The site on this acyl carrier protein family member, from an unclassified Burkholderia, posed a problem of mixed chemistry. Its helices exposed greasy side chains alongside glutamates, and the adjoining loops added serines, aspartates and open backbone. A binder had to cover the nonpolar surface without stranding the polar groups around it.

The target sequence was: MENGIAEKNAFVAKVIGILEHIMAHKELDIHIEPDTPLFDSRILDSVTFVEFITALEVELDVSVPDQKMSTQFFATPAHIGEHFGN

The starting binder, a 123-residue nanobody, was: QVQLVESGGGLVQAGGSLRLSCTASGRTISTAMMAWFRQAPGKERDRVSAINSDGSATWYHDSVKGRFTISRDNAKNTVYLQMNSLKPEDTAVYYCAAMDFDLDDSGGFYHYWGQGTQVTVSS

Co-folded model of the target and the binder:
């Protein structure tokens, strides 16, 4: 239980790091929390989503099935951790 | 309303190449993420490749990396999939899809779909 929670928190932190790195390349230094609404805040959009998915798969060894390609699975870093975390 | 029309499919020998095109009408796709999907008989539909709205980032399924290339020409409202070194397992109906991130749709990311174009790779 505790190892699983620590691993999920570490996974969510890595997700946040990827997002902040992408935002820094777009000249936005923003702080992202596990509950930050990624689409409403325009952190994820038509420019950044492909870059993010690529990074998620390459850096975190995550496979995103078609059935999970929807905003509800990517709404916040915490949601991403819930649905794609180890 | 966006209408997507795929073309360029057909029958090709293994090792061959095809170039698929997907042209949009009704609305520009210059602000949309675009993707190619495929569905073989008896299989679930799989995402093959995706490209962001300005073309600066691409994604490929592992089964096609190094063989397929997605590109876009926003001035022509068109997305392409160059398929090289084709294999019989690439046989499928290929679909073009567009995602509009104007948002809060709990259904799926891909709001617009083409009718598909058949690709058949013979051994």
């Amino acid at each position: 239980m505790e190892n699983g929670i620590a691993e999920k928190n570490a996974f969510v932190a890595k997700v946040i790091g990827i997002l902040e790195h992408i935002m820094a390349h777009k000249e936005l230094d923003i702080h992202i929390e596990p509950d930050t609404p990624l689409f409403d805040s325009r952190i994820l959009d038509s420019v950044t989503f492909v870059e993010f998915i690529t990074a998620l798969e390459v850096e975190l060894d995550v496979s995103v099935p078609d059935q999970k390609m929807s905003t509800q699975f990517f709404a916040t870093p915490a949601h991403i951790g819930e649905h794609f975390g180890n | 309303q966006v209408q997507l029309v795929e073309s360029g499919g057909g029958l090709v020998q293994a090792g061959g190449s095809l170039r698929l095109s997907c042209t949009a009408s009704g609305r520009t796709i210059s602000t949309a993420m675009m993707a190619w999907f495929r569905q073989a008989p008896g299989k679930e539909r799989d995402r093959v490749s995706a490209i962001n709205s300005d073309g600066s980032a691409t994604w490929y399924h592992d089964s096609v990396k190094g063989r397929f290339t997605i590109s876009r020409d926003n001035a022509k409202n068109t997305v392409y999939l160059q398929m090289n070194s084709l294999k019989p397992e690439d046989t499928a109906v290929y679909y073009c899809a567009a995602m509009d991130f104007d948002l809060d749709d709990s259904g799926g990311f891909y709001h617009y779909w083409g009718q598909g174009t058949q690709v058949t790779v013979s051994s």

All structures and binding effects described here were computed, and none was measured. Numbering runs sequentially along each chain and follows no antibody scheme.

In the starting model, the binder's CDR1 and CDR2 met the target's S46–V47 loop and the helix after it, while CDR3 covered a patch around the target's F39, F49 and M69. Each trial mutated the best design so far, called the parent sequence.

The first trial combined A32Y in CDR1 with G107D in CDR3. A32 had only grazed the target's S46, and G107 its S70. Once both mutations were in the sequence, predicted affinity was higher, and the variant became the parent sequence. Y32 still only grazed S46 and D107 found no lasting partner, so the contacts did not explain the gain.

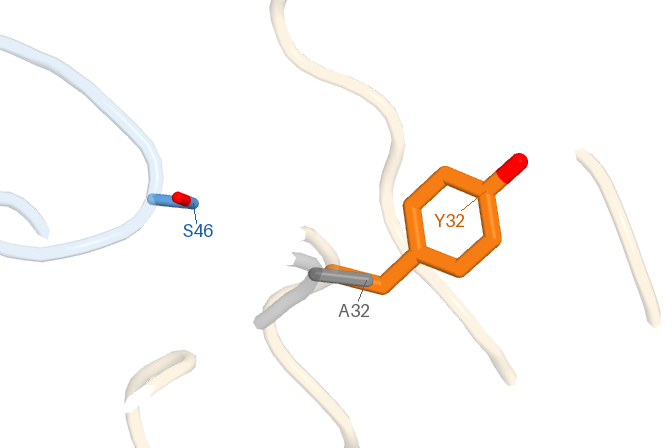
A32Y is shown beside the target's S46, with the old side chain gray, the new one orange and target residues blue. Throughout, dashed lines are the polar contacts of just the one model drawn; some don't hold up in repeat predictions, and the text doesn't count them.

Trial 2 made N52D and S53P in CDR2. N52 had hydrogen-bonded to the backbone of the target's V47 and rested against V47 and V50, while S53 held the target's S46 through backbone and side-chain hydrogen bonds. The modelled interaction suffered badly, and the variant could not be placed reliably on the target. Aspartate lacks asparagine's side-chain donor and proline lacks a backbone NH, so either could have undone this network.

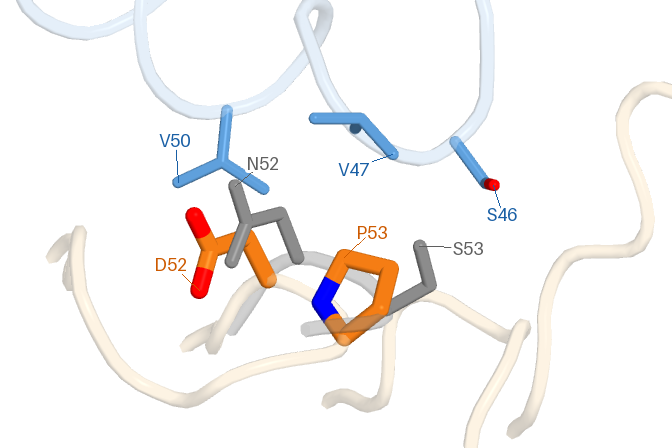
N52D and S53P are shown with the target's S46, V47 and V50.

Trial 3 brought in N52I and Y110M, replacing the amide bonded to the target's V47 and a CDR3 tyrosine lying against its M69. The predicted outcome for binding was a steep decline. No dependable arrangement emerged. Isoleucine might suit the neighbouring valines, but it could not supply the side-chain hydrogen bond, and losing the tyrosine may have added to the cost.

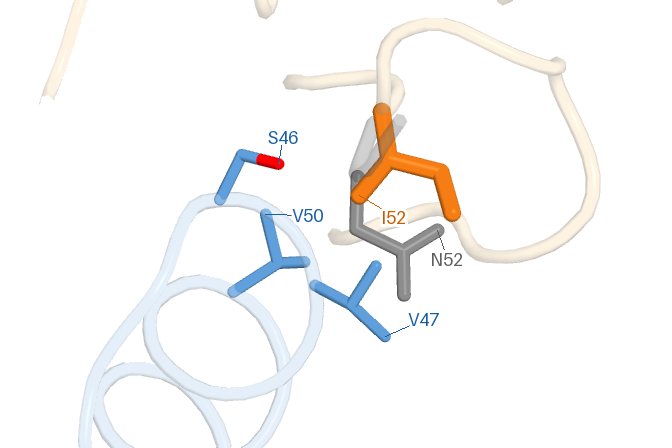
N52I is shown with the target's S46, V47 and V50.

Trial 4 changed two CDR3 phenylalanines with F101S and F109L. F101 had covered the target's F39, D45, S46 and F49. F109 had touched its F39, F49, M69, S70 and T71, with a backbone hydrogen bond to M69. Relative to the parent sequence, the pair weakened the computed association, and the binding geometry became uncertain. Removing two rings from one hydrophobic patch probably left it poorly covered.

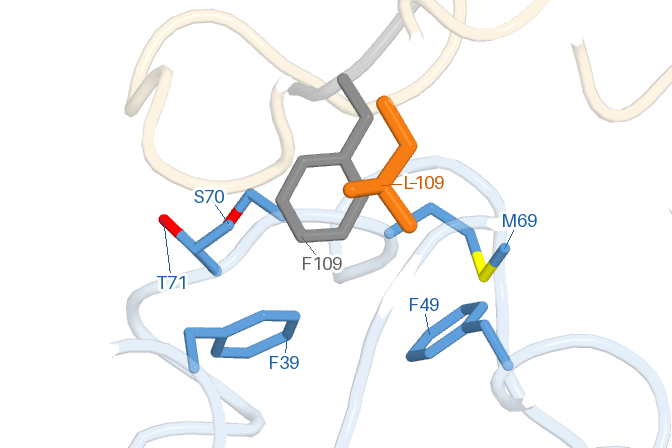
F109L is shown among the target's F39, F49, M69, S70 and T71.

Trial 5 paired W59K in CDR2 with G108Y in CDR3. W59 had lain along the target's I53, T54 and E57, hydrogen-bonding to E57, whereas G108 merely brushed its M69 and S70. The predicted verdict was a loss, with no trustworthy placement of the binder. Lysine might pair with a glutamate but offers none of the indole's flat surface, and tyrosine may have strained a loop built around glycine.

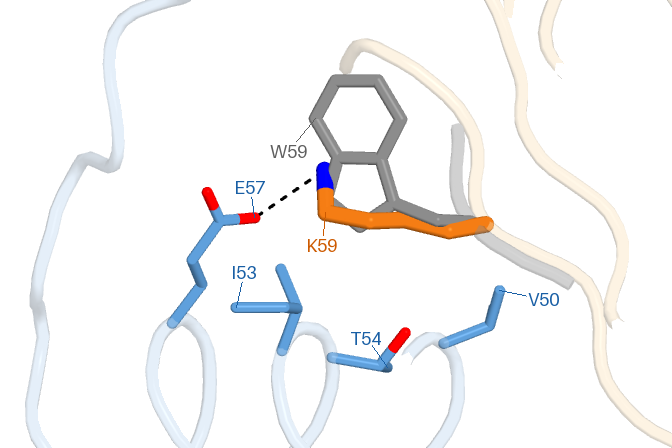
W59K is shown with the target's V50, I53, T54 and E57.

Trial 6 made Y32S, at the fringe of the target's S46, and F109N, at the ring spanning its F39, F49 and M69 through T71. Carrying these mutations, the binder formed a weaker modelled interaction than the parent sequence did. S32 stayed peripheral, and N109 only skimmed M69 and S70, without the backbone hydrogen bond. The binder's F101 picked up a contact with T71, apparently too little to offset a small polar residue at 109.

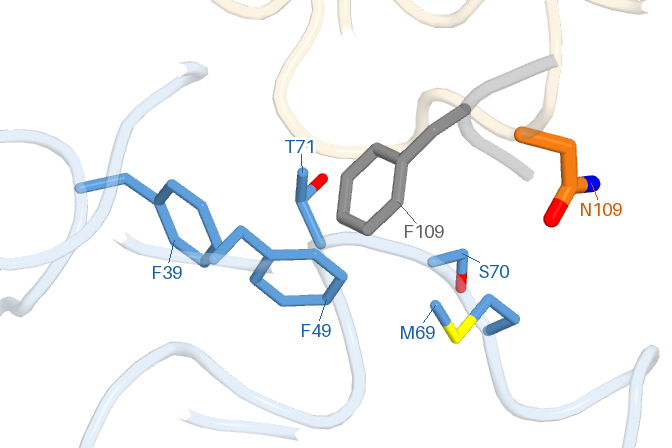
F109N is shown among the target's F39, F49, M69, S70 and T71.

Trial 7 introduced N52M and F109M, replacing the amide beside the target's V47 and V50 and the ring against its F49 and M69. With both in place, predicted affinity was much lower, and the complex had no well-defined geometry. The missing amide at 52 fitted the earlier results, although this trial could not apportion the loss.

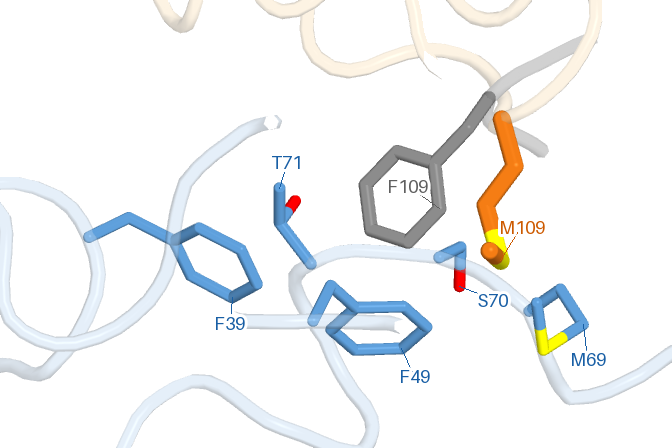
F109M is shown with the variant laid onto the earlier design's pose, near the target's F39, F49, M69, S70 and T71.

Trial 8 combined D54L in CDR2 with F109M. The binder's D54 had scarcely reached the target's V47, while F109 occupied the patch around its F39, F49 and M69. The computed interaction benefited greatly, and this variant became the parent sequence. L54 now nestled against V47, plausibly a better neighbour for valine than a carboxylate. M109 gave up F39 but kept the other contacts, including the backbone bond to M69. Elsewhere, the binder's S53 gained a hydrogen bond to the backbone of the target's S46, and its D105 bonded to both backbone and side chain of the target's T71. Neither mutation could be credited alone, but N52M now looked the likelier cause of the loss in trial 7.

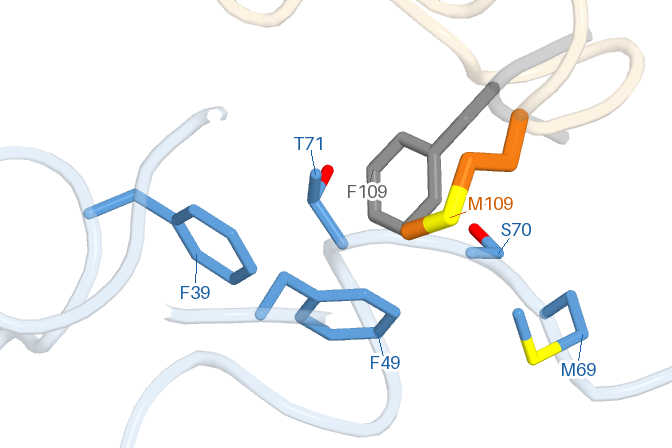
F109M is shown among the target's F39, F49, M69, S70 and T71.

Trial 9 made M33S in CDR1 and I51W in CDR2. M33 had pressed against the target's F49 and V50, and I51 had only glancing contact with V50. The expected outcome for binding was a sharp decline, and the model settled on no clear orientation. Serine probably left a hydrophobic gap, while a bulky tryptophan may have distorted the base of CDR2.

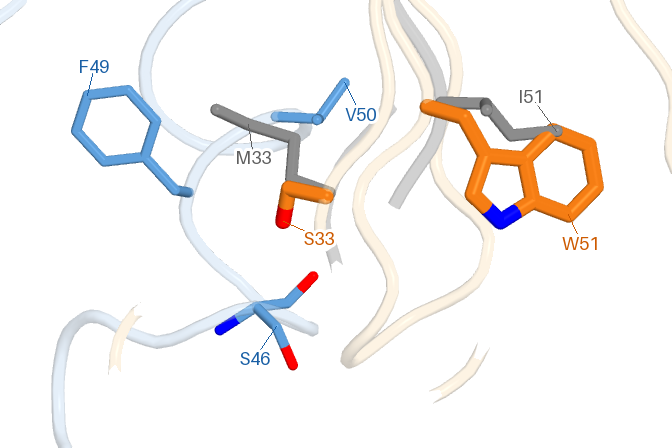
M33S and I51W are shown with the variant laid onto the earlier design's pose, near the target's S46, F49 and V50.

Trial 10 introduced N52W and L54Y. Both old residues had touched the target's V47, and N52 also bonded to its backbone. Relative to the parent sequence, these mutations greatly weakened the predicted association. No reliable complex was obtained, but two large rings would probably have crowded this loop, besides removing the amide.

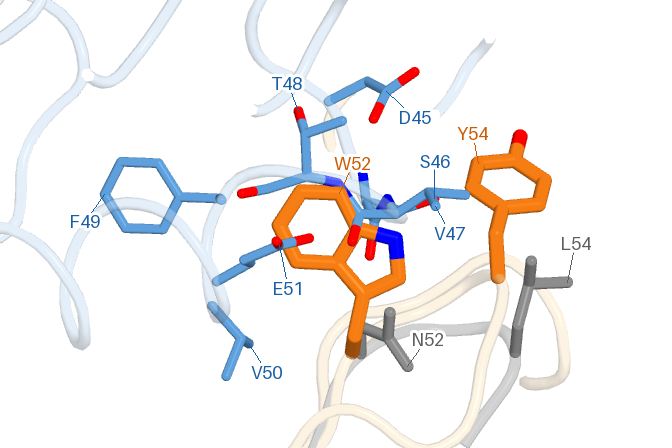
N52W and L54Y are shown with the variant laid onto the earlier design's pose, along the target's D45 through E51.

Trial 11 paired S53D with T58I in CDR2. S53 had been tied closely to the target's S46, and the backbone of T58 had hydrogen-bonded to the target's T54. The computed verdict was a heavy loss. D53 kept most of the links to S46 and reached the target's V47, but lost the extra bond to the S46 backbone. I58 lost its hydrogen bond and only brushed the target's V50 and T54. Both losses may have mattered, as might a new negative charge near the target's D45.

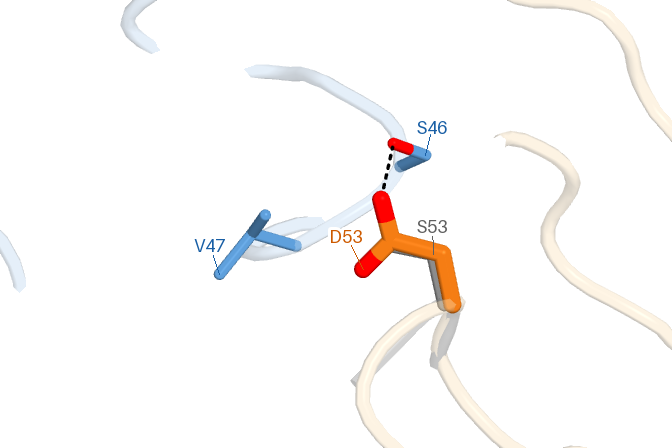
S53D is shown with the target's S46 and V47.

Trial 12 made N52V and T58L, at the residues hydrogen-bonded to the target's V47 and T54, respectively. Carrying them, the binder was predicted to interact far more weakly than the parent sequence, and its position was left unresolved. Even a compact replacement at 52 thus accompanied a large loss, suggesting that the amide's chemistry mattered beyond its size, though T58L may have contributed.

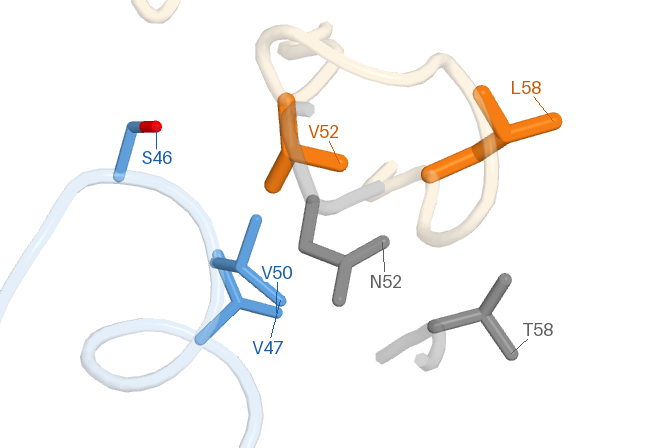
N52V and T58L are shown with the target's S46, V47 and V50.

Trial 13 combined A57G in CDR2 with D105K in CDR3. A57 had sat against the target's V50 and E51, and D105 had hydrogen-bonded to its T71. Once these mutations were present, modelled affinity was far lower. G57 hardly reached the helix, K105 had no persistent contact, and the binder's S53 lost its extra bond to the target's S46 backbone. The alanine methyl probably filled a useful space, and lysine could not accept hydrogen bonds as aspartate did.

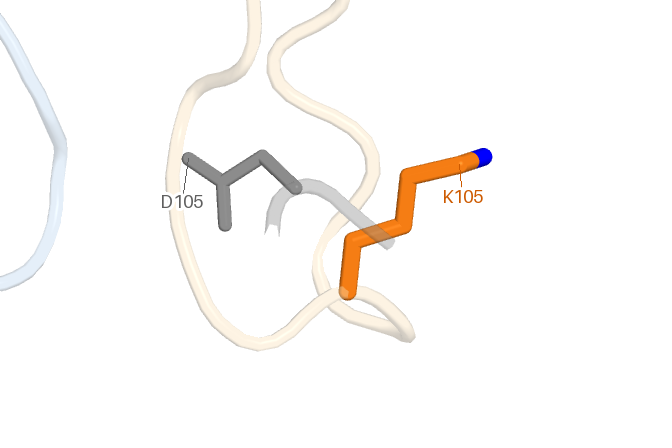
D105K is shown with the old binder laid onto the new pose and no target residue near enough to draw.

Trial 14 made F101Y and D105N. F101 had covered the target's F39, D45, S46 and F49, and D105 had held its T71. The predicted interaction suffered severely. Y101 kept the same neighbours, but N105 lost steady contact with the target, and the binder's S53 again lost its extra bond. That pointed toward a need for the carboxylate at 105, although burying the tyrosine hydroxyl could also have been costly.

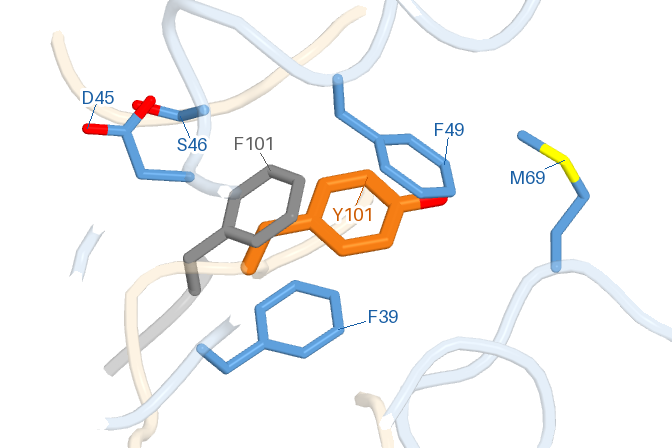
F101Y is shown with the target's F39, D45, S46, F49 and M69.

Trial 15 introduced T31F in CDR1 and S53N in CDR2. Both old residues had hydrogen-bonded to the target's S46, T31 through its backbone. The computed outcome for binding was a decline. F31 only grazed S46, N53 kept all but the extra bond to its backbone, and the binder's D105 fitted less closely against the target's T71. The larger side chains may have eased the binder out of a close fit around S46.

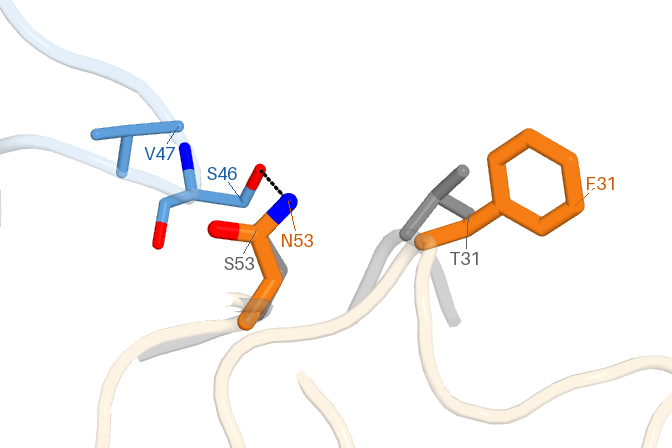
S53N and T31F are shown with the target's S46 and V47.

Trial 16 paired W59V with the reversion M109F. W59 had touched the target's T54 and hydrogen-bonded to its E57, while M109 lay against its F49 and M69 through T71. Relative to the parent sequence, the pair weakened the modelled association. V59 contacted the target's V50 instead, and F109 only skimmed its D66, M69 and S70. The binder's R47 lost a salt bridge to D66, and its S53 and D105 lost bonds to the target backbone. Since phenylalanine had fitted at 109 in earlier designs, a wider shift of the interface seemed likelier than a simple clash.

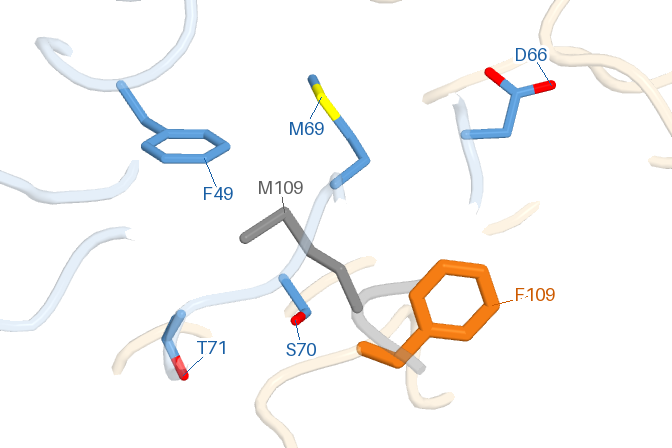
M109F is shown with the target's F49, D66, M69, S70 and T71.

The best design overall came from trial 8 and carried A32Y, D54L, G107D and F109M. It was predicted to bind far better than the starting nanobody, with moderate confidence in the modelled interface.

Its sequence was: QVQLVESGGGLVQAGGSLRLSCTASGRTISTYMMAWFRQAPGKERDRVSAINSLGSATWYHDSVKGRFTISRDNAKNTVYLQMNSLKPEDTAVYYCAAMDFDLDDSDGMYHYWGQGTQVTVSS

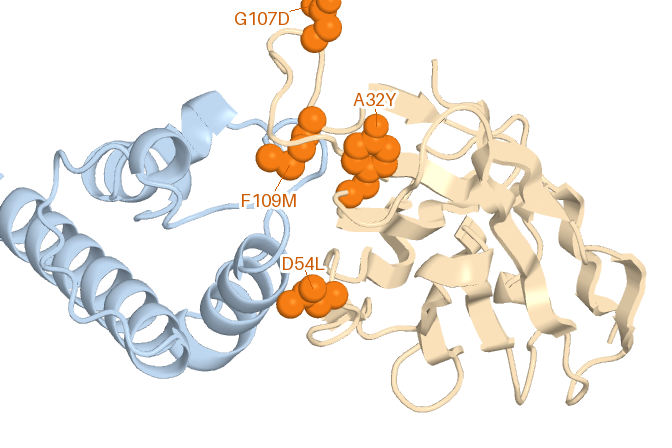
The whole final complex is shown with the target pale blue, the binder pale orange and the side chains that differ from the start as orange spheres.

The predictions favored a binder that met the target's S46–V47 loop with compact hydrogen-bonding residues, T31, N52 and S53, and set a nonpolar L54 beside that valine. Along the target's helix, they favored the binder's M33 and A57 for hydrophobic contact, with T58 and W59 bonding to the target's T54 and E57. In CDR3 they favored phenylalanine at 101, a sizeable hydrophobe such as methionine at 109, and aspartate at 105 facing the target's T71. The binder's framework added polar support, with R47 meeting the target's D66 and E44 its Q67.

Because mutations came in pairs, these individual preferences remained inferences. The most consistent warning was against replacing N52, since every such variant was predicted to bind far more weakly. The predictions also argued against altering S53, putting aliphatic residues at 58, removing the carboxylate at 105, or trading the large nonpolar side chains at 33, 59, 101 and 109 for small or polar ones.